The target is macrophage mannose receptor 1-like from Protacanthopterygii, possibly a single domain of it.

Target sequence: MTTTMITVLMLFFQTTLGAPQTDGPFNLFNAESGIRQELARWVSGGRLYDTNNRKCAGVSGKTEGSTLVYSDCDEKSDLQQWQCSNNTLLTLKGQTLYLHINDNNDLVLSRDTGPRSRWIISGTTDGPCSRTHRGYI

Starting antibody Fv, with heavy (HC) and light (LC) chains each numbered sequentially: VH: EVHLLESGGNLVQPGGSLRLSCAASGFTFSSSAMSWVRQAPGKGLEWVSGVGHKPTFKDYADAVKGRFTITRDNSKNTLYLQMNSLRAEDTAIYYCAKDLYPYTPSAIDSWGQGTLVTVSS VL: DIQMTQSPSSLSASVGDRVTITCQASQDIGSQLAWYQQKPGKAPELRIYDASKLHTGVPSRFSGSGSGTDFTFTISSLQPEDIATYYCQQYLSYTPTFGPGTKVDIK

Predicted structure:
């Protein structure tokens, strides 16, 4: 019993915590608005790194309408921690707020899960979360 | 079966204009991204321009930006390339191309036979 | 722009030979790379997409591999109908670019 439980836990632990996969950079595209975010990649702690700026994507606050801002990457900042929802939604961790393109084409947090909150990787039909699910954020 | 048929290639003088058309069938045109790719005689392939599933999502190679305009008419299943201020280096076979993925430029899964544009004095 | 290079520029091989062509991108493009075959006087045809996926109807002797900046296209057993120029293409950027091509001939 005890040995079998340890073995099962070790195997389960290995399969769920397998080595992180690093997918190369990707370009985000919102198919409704045409708005683009170039050369992003996932880094530890659910942070989205902009390779052009060498900064992490975060938000000005945790409320609807808070703006996307790029700041020095900080693994302790809960304003830079994203969680995947439904493959194409970028959710601020612990909130029901998603990265969204509003009618003025500004990048903001919104409760809206419609087309202006749905992101894809350019040159594919995949969402940005397809890269994080295999890499363990 | 995907079918792409280009037309409008001609001999034109430098500084002139030309409009290419591509009639498309065998797929849902309005849900597809489309591209123009050219090939100068004896040379390699050069991507020229693309348009996403929405007619306003357009991209251009630097060499043609400001001179060429890509458009699509989804009601006629037709892709267009308006070429202005033509130069000798624009001489090429122009291929109509269907992109594999619908939103942005991608791999090209279907090609037309091409139409020849010659820019010469 | 992302520059693509190919090696060799041309090659000759015998029927049944294994043929390998390489393609290099000027920056990391992940797996967003395609390979095309263009026979003389014809339009190009897609062979490989997403670096390693075989396009529908393409013979299994064709394959692709690589990610990042270095990519390989292989014909496991060259056939007479494989005489063509082969091009790689990146589509990471919104302005895709092609390699200069590799001409493959039969000895």
């Amino acid at each position: 019993m005890t040995t079998t439980m340890i073995t099962v836990l070790m195997l389960f632990f290995q399969t769920t915590l397998g080595a992180p996969q690093t997918d190369g950079p990707f370009n985000l595209f919102n198919a409704e608005s045409g708005i683009r975010q170039e050369l992003a990649r996932w880094v530890s702690g659910g942070r989205l790194y902009d390779t052009n700026n060498r900064k992490c994507a975060g938000v000005s606050g945790k409320t609807e309408g808070s703006t996307l801002v790029y700041s020095d990457c900080d693994e302790k900042s809960d304003l830079q921690q994203w969680q995947c929802s439904n493959n194409t939604l970028l959710t601020l961790k612990g909130q029901t707020l998603y990265l969204h393109i509003n009618d003025n084409n500004d990048l903001v947090l919104s409760r809206d899960t419609g087309p202006r909150s749905r992101w894809i990787i350019s040159g594919t039909t995949d969402g940005p979360c397809s890269r994080t699910h295999r890499g363990y954020i | 079966e995907v079918h792409l048929l280009e037309s409008g290639g001609n001999l034109v003088q430098p500084g002139g204009s030309l409009r290419l058309s591509c009639a498309a069938s065998g797929f849902t045109f309005s849900s597809s991204a489309m591209s123009w790719v050219r090939q100068a005689p004896g040379k390699g392939l050069e991507w020229v321009s693309g348009v996403g599933h929405k007619p306003t999502f357009k991209d251009y190679a630097d060499a043609v930006k400001g001179r060429f305009t890509i458009t699509r008419d989804n009601s006629k299943n037709t892709l267009y390339l308006q070429m202005n201020s033509l130069r000798a280096e624009d001489t090429a076979i122009y291929y109509c191309a269907k992109d594999l993925y619908p939103y942005t430029p991608s791999a090209i899964d279907s090609w037309g036979q091409g139409t020849l544009v010659t820019v010469s004095s | 722009d992302i520059q693509m290079t190919q090696s060799p520029s041309s090659l000759s091989a015998s029927v049944g030979d294994r043929v390998t062509i390489t393609c290099q991108a000027s920056q990391d493009i992940g797996s967003q790379l395609a390979w095309y075959q263009q026979k003389p006087g014809k339009a190009p045809e897609l062979r490989i997409y997403d670096a390693s996926k075989l396009h529908t109807g393409v013979p299994s002797r064709f394959s692709g591999s690589g990610s990042g900046t270095d990519f390989t296209f292989t014909i496991s057993s060259l056939q007479p109908e494989d005489i063509a120029t082969y091009y790689c293409q990146q589509y990471l950027s919104y302005t895709p670019t092609f390699g200069p091509g590799t001409k493959v001939d039969i000895k």

All structures and outcomes here come from computation, and none is a measurement.

The first mutant carries LC Gly30Ser in CDR-L1, where the glycine makes no stable contact with the target. The mutation is expected to strengthen the complex. The serine hydrogen bonds to target Arg131, so the gain probably comes from placing a small polar group within reach of that side chain. This mutant becomes the running best.

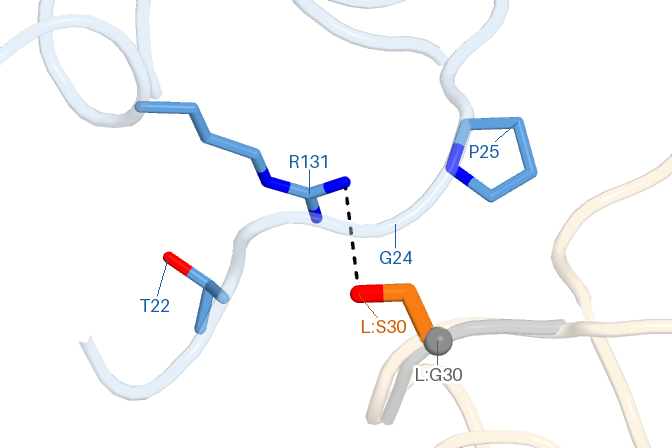
LC Gly30Ser near target Gly24, Pro25 and Arg131, with the old residue gray, the new one orange and target residues blue. The close-ups each come from a single predicted structure, whose polar contacts are dashed; the text counts only contacts that most of the models share.

HC Thr104Tyr in CDR-H3 is paired with LC Tyr94Arg in CDR-L3. The threonine lies against target Phe29 and Ser122, hydrogen bonding to Ser122 and the Gly123 backbone. The tyrosine touches target Asn27, Phe29, Arg36 and Ser122 and hydrogen bonds to the Leu28 backbone. In this variant, predicted recognition of the target is far poorer than in the running best. No reliable binding arrangement emerges. A ring may crowd the threonine's site, and arginine may be repelled by target Arg36, but the effects cannot be separated.

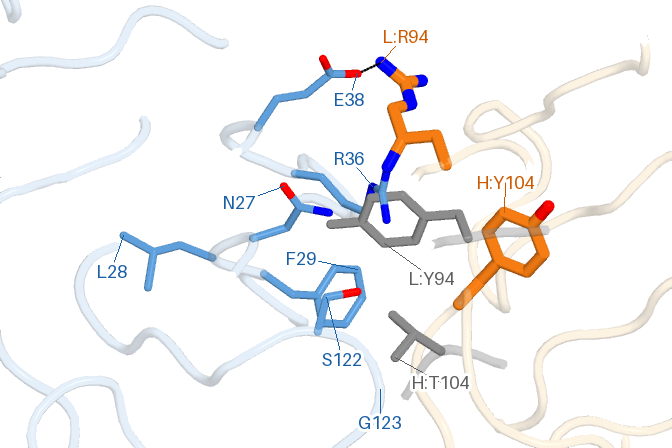
LC Tyr94Arg and HC Thr104Tyr with target Phe29, Arg36, Ser122 and Gly123.

LC Tyr94Asp, on its own, replaces the ring that contacts target Asn27, Phe29, Arg36 and Ser122. Its predicted effect on binding is strongly unfavorable. The antibody's placement becomes uncertain. Although aspartate could in principle pair with target Arg36, a short, charged side chain probably cannot replace the ring's broad packing surface.

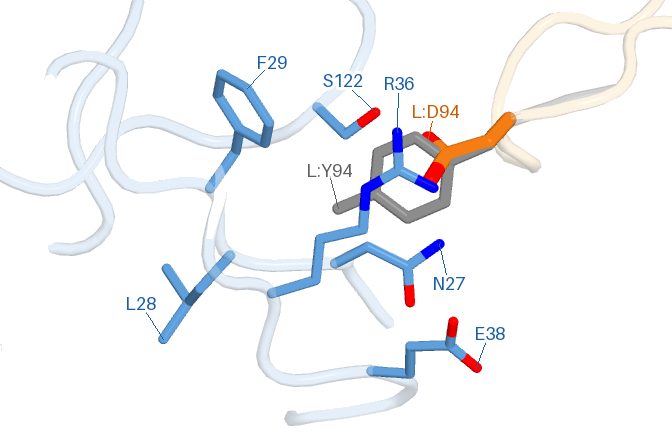
LC Tyr94Asp, overlaid on the earlier pose, with target Asn27, Phe29 and Arg36.

HC Lys54Arg in CDR-H2 comes with HC Tyr103Leu in CDR-H3. The lysine forms a salt bridge with target Glu32 and hydrogen bonds to its backbone, while the tyrosine rests on target Phe29, Ala31, Ile120 and Thr125. The pair is expected to weaken the complex greatly. New contacts cannot be assigned. Positive charge and hydrophobic character both survive, which suggests that shape matters at one or both sites.

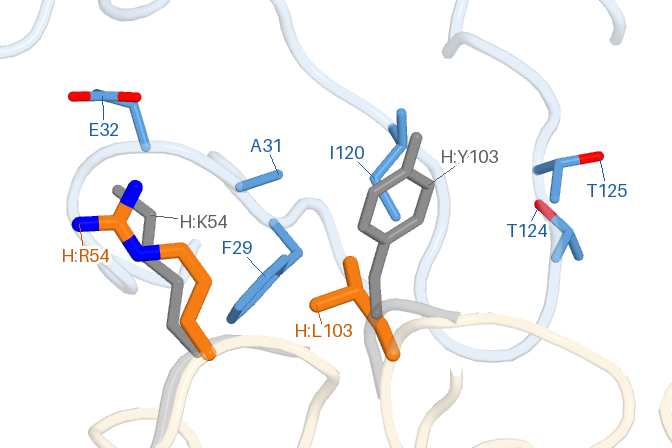
HC Tyr103Leu and Lys54Arg, overlaid on the earlier pose, with target Phe29, Glu32 and Ile120.

LC Ser30Gly and LC Gln32Tyr change two CDR-L1 residues that hydrogen bond to target Arg131. The glutamine also bonds to the backbone of target Ser122. In this variant, modelled recognition falls far below that of the running best. The complex has no well-defined geometry. Since the starting design accommodates LC Gly30, the bulky tyrosine is the likelier cause, though it is not tested alone.

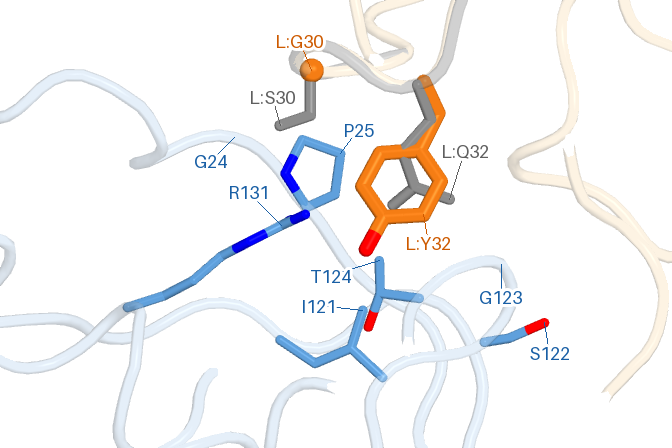
LC Gln32Tyr and Ser30Gly, overlaid on the earlier pose, with target Ser122 and Arg131.

HC Thr104Phe replaces the threonine that touches target Phe29 and hydrogen bonds to Ser122 and Gly123. The computed effect on binding is strongly unfavorable. No dependable structure results. Phenylalanine is much larger and lacks a hydroxyl, so it plausibly fits badly into a close, polar contact with the target backbone.

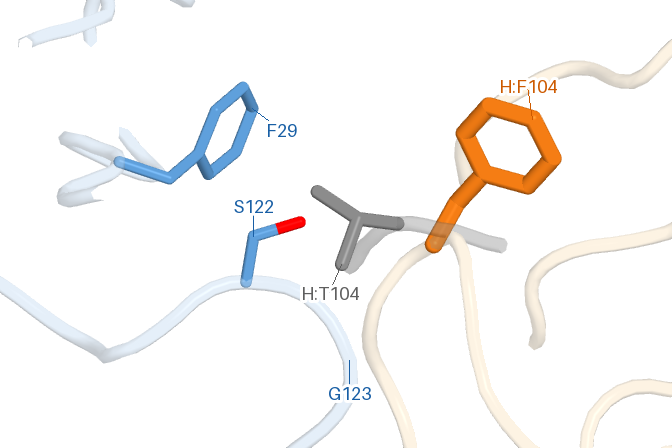
HC Thr104Phe, overlaid on the earlier pose, with target Phe29, Ser122 and Gly123.

LC Gln32Arg is combined with LC Tyr94Glu. The glutamine links target Ser122 and Arg131 through hydrogen bonds, and the tyrosine covers the target strand residues Asn27, Phe29 and Arg36. Together the mutations are expected to weaken the complex severely. The binding mode is unresolved. Repulsion between the new arginine and target Arg131 could contribute, as could exchanging a packed ring for a carboxylate.

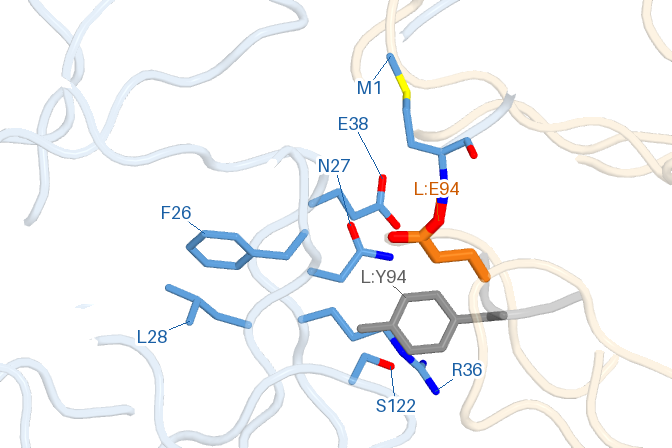
LC Tyr94Glu with target Asn27, Arg36, Glu38 and Ser122.

HC His53Asn in CDR-H2 accompanies LC Tyr94Phe. The histidine only grazes target Ala31, while the tyrosine combines ring packing with a hydrogen bond to the target Leu28 backbone. In this variant, predicted recognition is improved over the running best. The asparagine has no lasting contact. The phenylalanine gives up the hydrogen bond, keeps target Asn27, Phe29, Arg36 and Ser122, and adds Glu38. The ring thus appears to matter more than its hydroxyl, although either mutation could supply the gain. Both are carried forward.

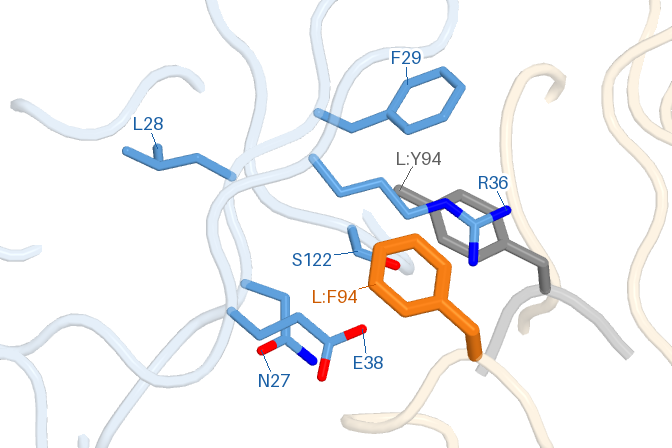
LC Tyr94Phe with target Asn27, Leu28, Phe29, Arg36 and Glu38.

LC Gln27Asn and LC Ser30Asn both lie in CDR-L1. The glutamine brushes target Leu39. The serine now touches target Gly24 and hydrogen bonds to Arg131 and the Asp23 backbone. The pair's predicted effect on binding is unfavorable. LC Asn27 makes no stable contact, and LC Asn30 stays against target Gly24 but bonds to the Pro25 backbone instead. Hydrogen bonds from LC Gln32 to target Arg131 and from HC Thr104 to target Ser122 also disappear, so a disturbed polar network may explain the decline.

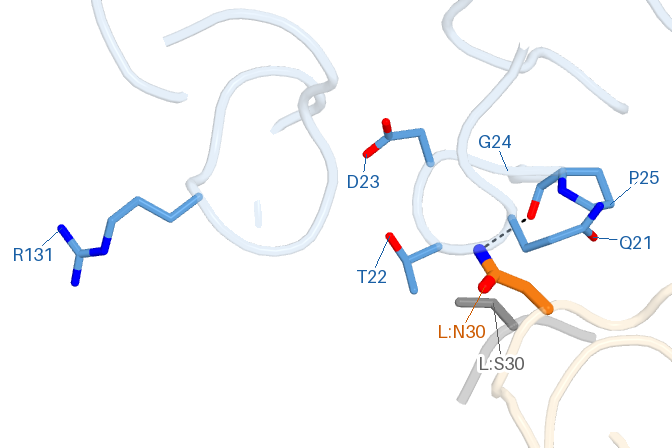
LC Ser30Asn with target Asp23, Gly24, Pro25 and Arg131.

HC Tyr103Gly removes the side chain lying on target Phe29, Ala31 and Ile120. It is expected to weaken the complex sharply. The antibody cannot be placed reliably. Glycine probably leaves this hydrophobic patch uncovered and may also loosen CDR-H3.

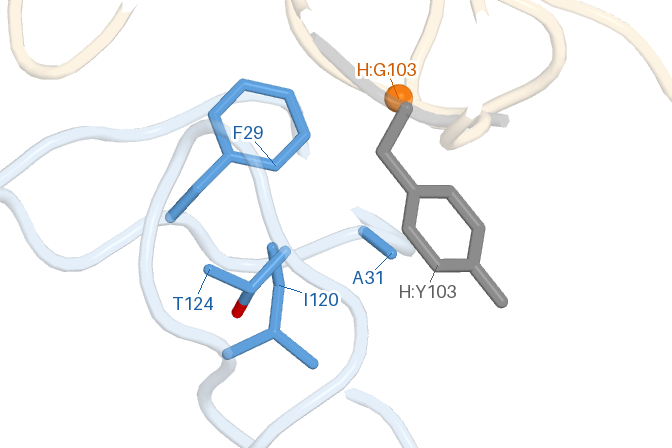
HC Tyr103Gly, overlaid on the earlier pose, with target Phe29, Ala31 and Ile120.

HC Phe57Gly in CDR-H2 is joined by HC Thr104Ile. The phenylalanine contacts target Phe29, Ala31 and Gly34, and the threonine contacts target Phe29, Ser122 and Gly123. In this variant, computed recognition is much poorer than in the running best. There is no trustworthy model of the new contacts. Isoleucine keeps threonine's branching but lacks its hydroxyl, and glycine removes a whole ring, so either loss could be responsible.

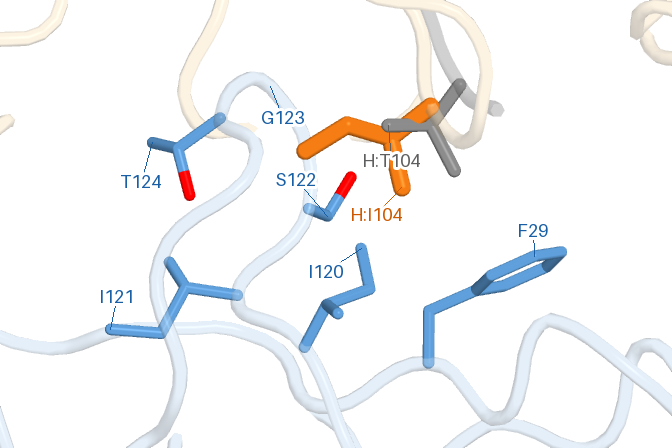
HC Thr104Ile, overlaid on the earlier pose, with target Phe29, Ser122 and Gly123.

HC Pro102Asn in CDR-H3 comes with LC Phe94His. The proline touches target Thr125, and the phenylalanine lies against target Asn27, Phe29, Arg36, Glu38 and Ser122. The modelled effect on binding is strongly unfavorable. The docking is uncertain. Histidine may be too polar to stand in for phenylalanine, or the HC loop may need proline's rigidity.

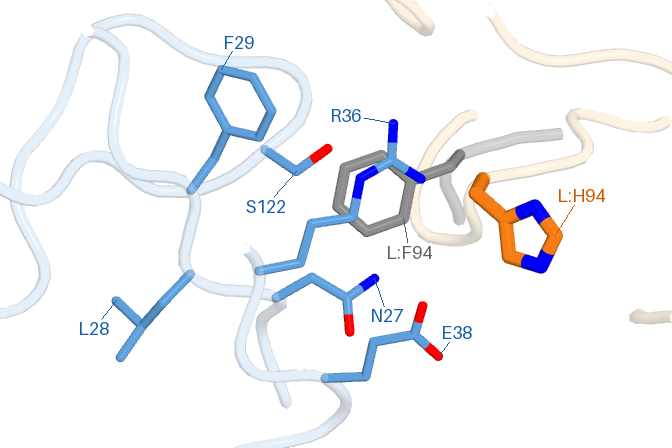
LC Phe94His, overlaid on the earlier pose, with target Asn27, Phe29 and Arg36.

HC Tyr103Asp puts an acid in place of the ring touching target Phe29, Ala31 and Ile120. The mutation is expected to make the complex far weaker. No clear interface emerges. Burying a charge against nonpolar residues is costly, but the similar result with glycine suggests that losing the ring is enough.

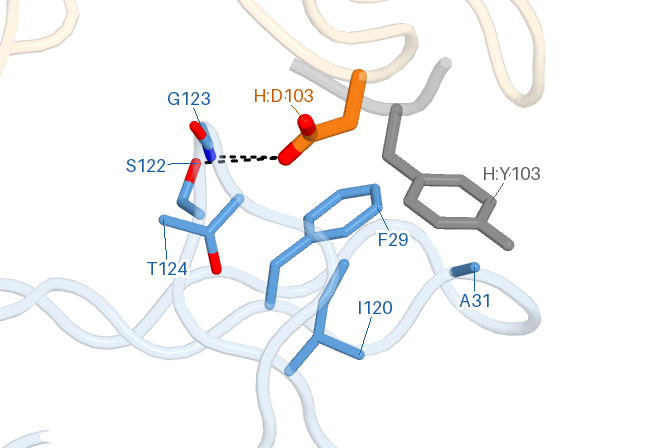
HC Tyr103Asp with target Phe29, Ala31 and Ile120.

HC Phe57Leu is paired with the reversion LC Phe94Tyr. Both phenylalanines contact target Phe29, with the HC ring extending to Ala31 and Gly34 and the LC ring to Asn27, Arg36, Glu38 and Ser122. In this variant, predicted recognition is poorer than in the running best. Leucine retains only target Phe29. Tyrosine regains its bond to the target Leu28 backbone but loses Phe29 and Glu38. Reduced packing at either site is a plausible cause.

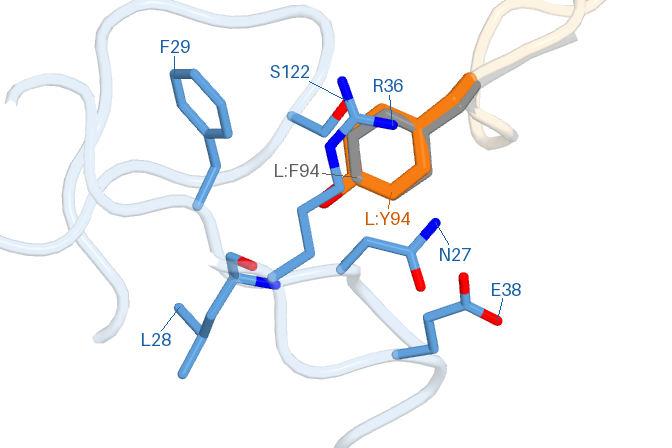
LC Phe94Tyr with target Leu28, Phe29, Arg36 and Glu38.

HC Phe57Trp is combined with LC Asp28Phe in CDR-L1. The HC phenylalanine touches target Phe29, Ala31 and Gly34, while the aspartate rests on target Pro25 and forms a salt bridge with Arg41. The predicted effect on binding is strongly favorable. The tryptophan contacts only target Phe29, and LC Phe28 trades the salt bridge for packing across target Gln21, Thr22, Gly24 and Pro25.

Other contacts shift too. HC Lys54 and HC Thr56 now touch target Ala31, with the threonine hydrogen bonding to its backbone. HC Lys54 loses its bond to the target Glu32 backbone, HC Pro102 leaves target Thr125, and HC Thr104 no longer bonds to target Ser122. Wider coverage by CDR-L1 and a reseated CDR-H2 may outweigh these losses, but neither mutation can be credited alone. Both enter the running best.

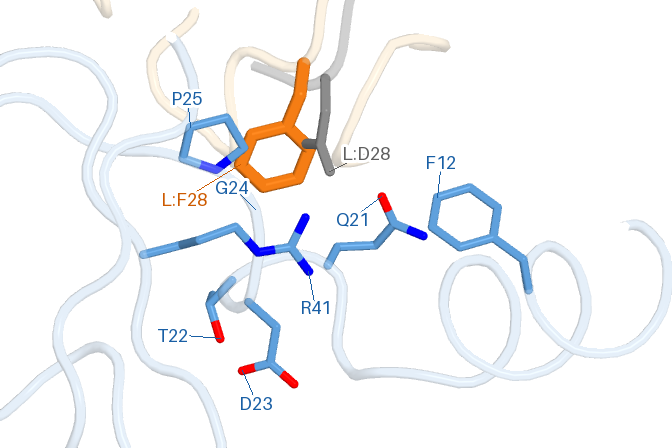
LC Asp28Phe with target Gln21, Thr22, Gly24, Pro25 and Arg41.

HC Asp59Asn in CDR-H2 accompanies HC Tyr103Asn. The aspartate forms a salt bridge with target Arg36, and the tyrosine covers target Phe29, Ala31 and Ile120. The pair is expected to weaken the complex greatly. The new side chains cannot be located with confidence. Loss of the ring fits the other HC Tyr103 results, so the cost of neutralizing the aspartate remains unknown.

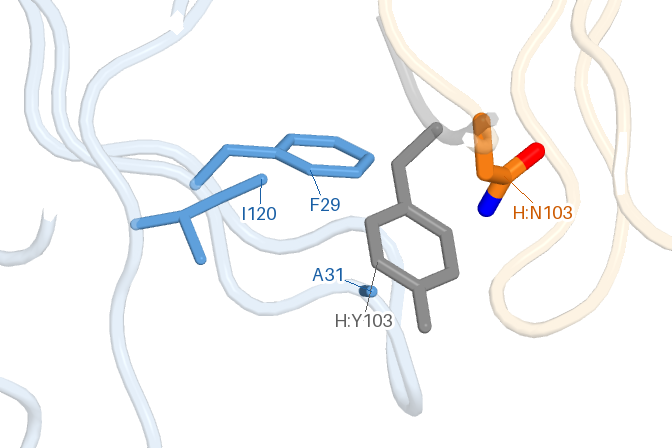
HC Tyr103Asn, overlaid on the earlier pose, with target Phe29, Ala31 and Ile120.

The best design overall carries HC His53Asn and Phe57Trp with LC Asp28Phe, Gly30Ser and Tyr94Phe. It is predicted to bind far better than the starting antibody, and its interface is modelled with confidence.

Final sequence: VH: EVHLLESGGNLVQPGGSLRLSCAASGFTFSSSAMSWVRQAPGKGLEWVSGVGNKPTWKDYADAVKGRFTITRDNSKNTLYLQMNSLRAEDTAIYYCAKDLYPYTPSAIDSWGQGTLVTVSS VL: DIQMTQSPSSLSASVGDRVTITCQASQFISSQLAWYQQKPGKAPELRIYDASKLHTGVPSRFSGSGSGTDFTFTISSLQPEDIATYYCQQYLSFTPTFGPGTKVDIK

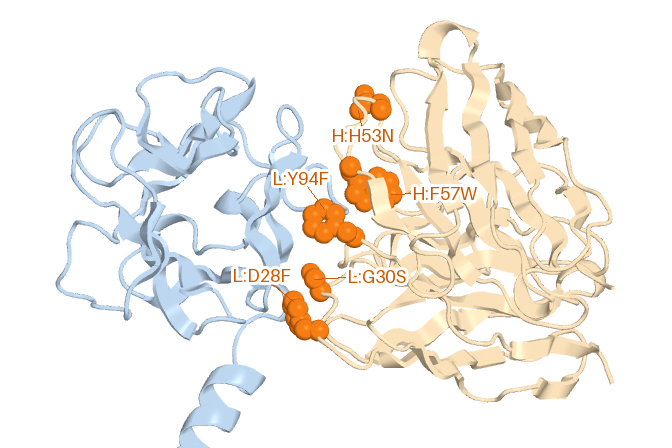
The whole final complex, with the target pale blue, the antibody pale orange and side chains that differ from the start as orange spheres.

The predictions favor a binder that surrounds target Phe29 with aromatic rings: tyrosine at HC 103, phenylalanine or tyrosine at LC 94, and tryptophan or phenylalanine at HC 57. Beside them, HC 104 suits a small, hydroxyl-bearing threonine that can bond to the target Gly123 backbone. Phenylalanine at LC 28, favored together with HC Trp57, extends the packing over target Gln21 to Pro25, while HC Tyr101 covers target Gly123 to Thr125.

Around this core, the favored design keeps complementary polar groups. HC Lys54 pairs with target Glu32, HC Asp59 with target Arg36, and LC Gln32 with target Ser122 and Arg131, though none is tested in isolation. Serine is preferred to glycine at LC 30, even though its early hydrogen bond is not among the final contacts.

The clearest things to avoid are stripping the ring from HC 103, putting a charge at LC 94 and adding a bulky side chain at HC 104. Individual hydrogen bonds, and even a peripheral salt bridge, appear expendable when aromatic packing is kept or extended.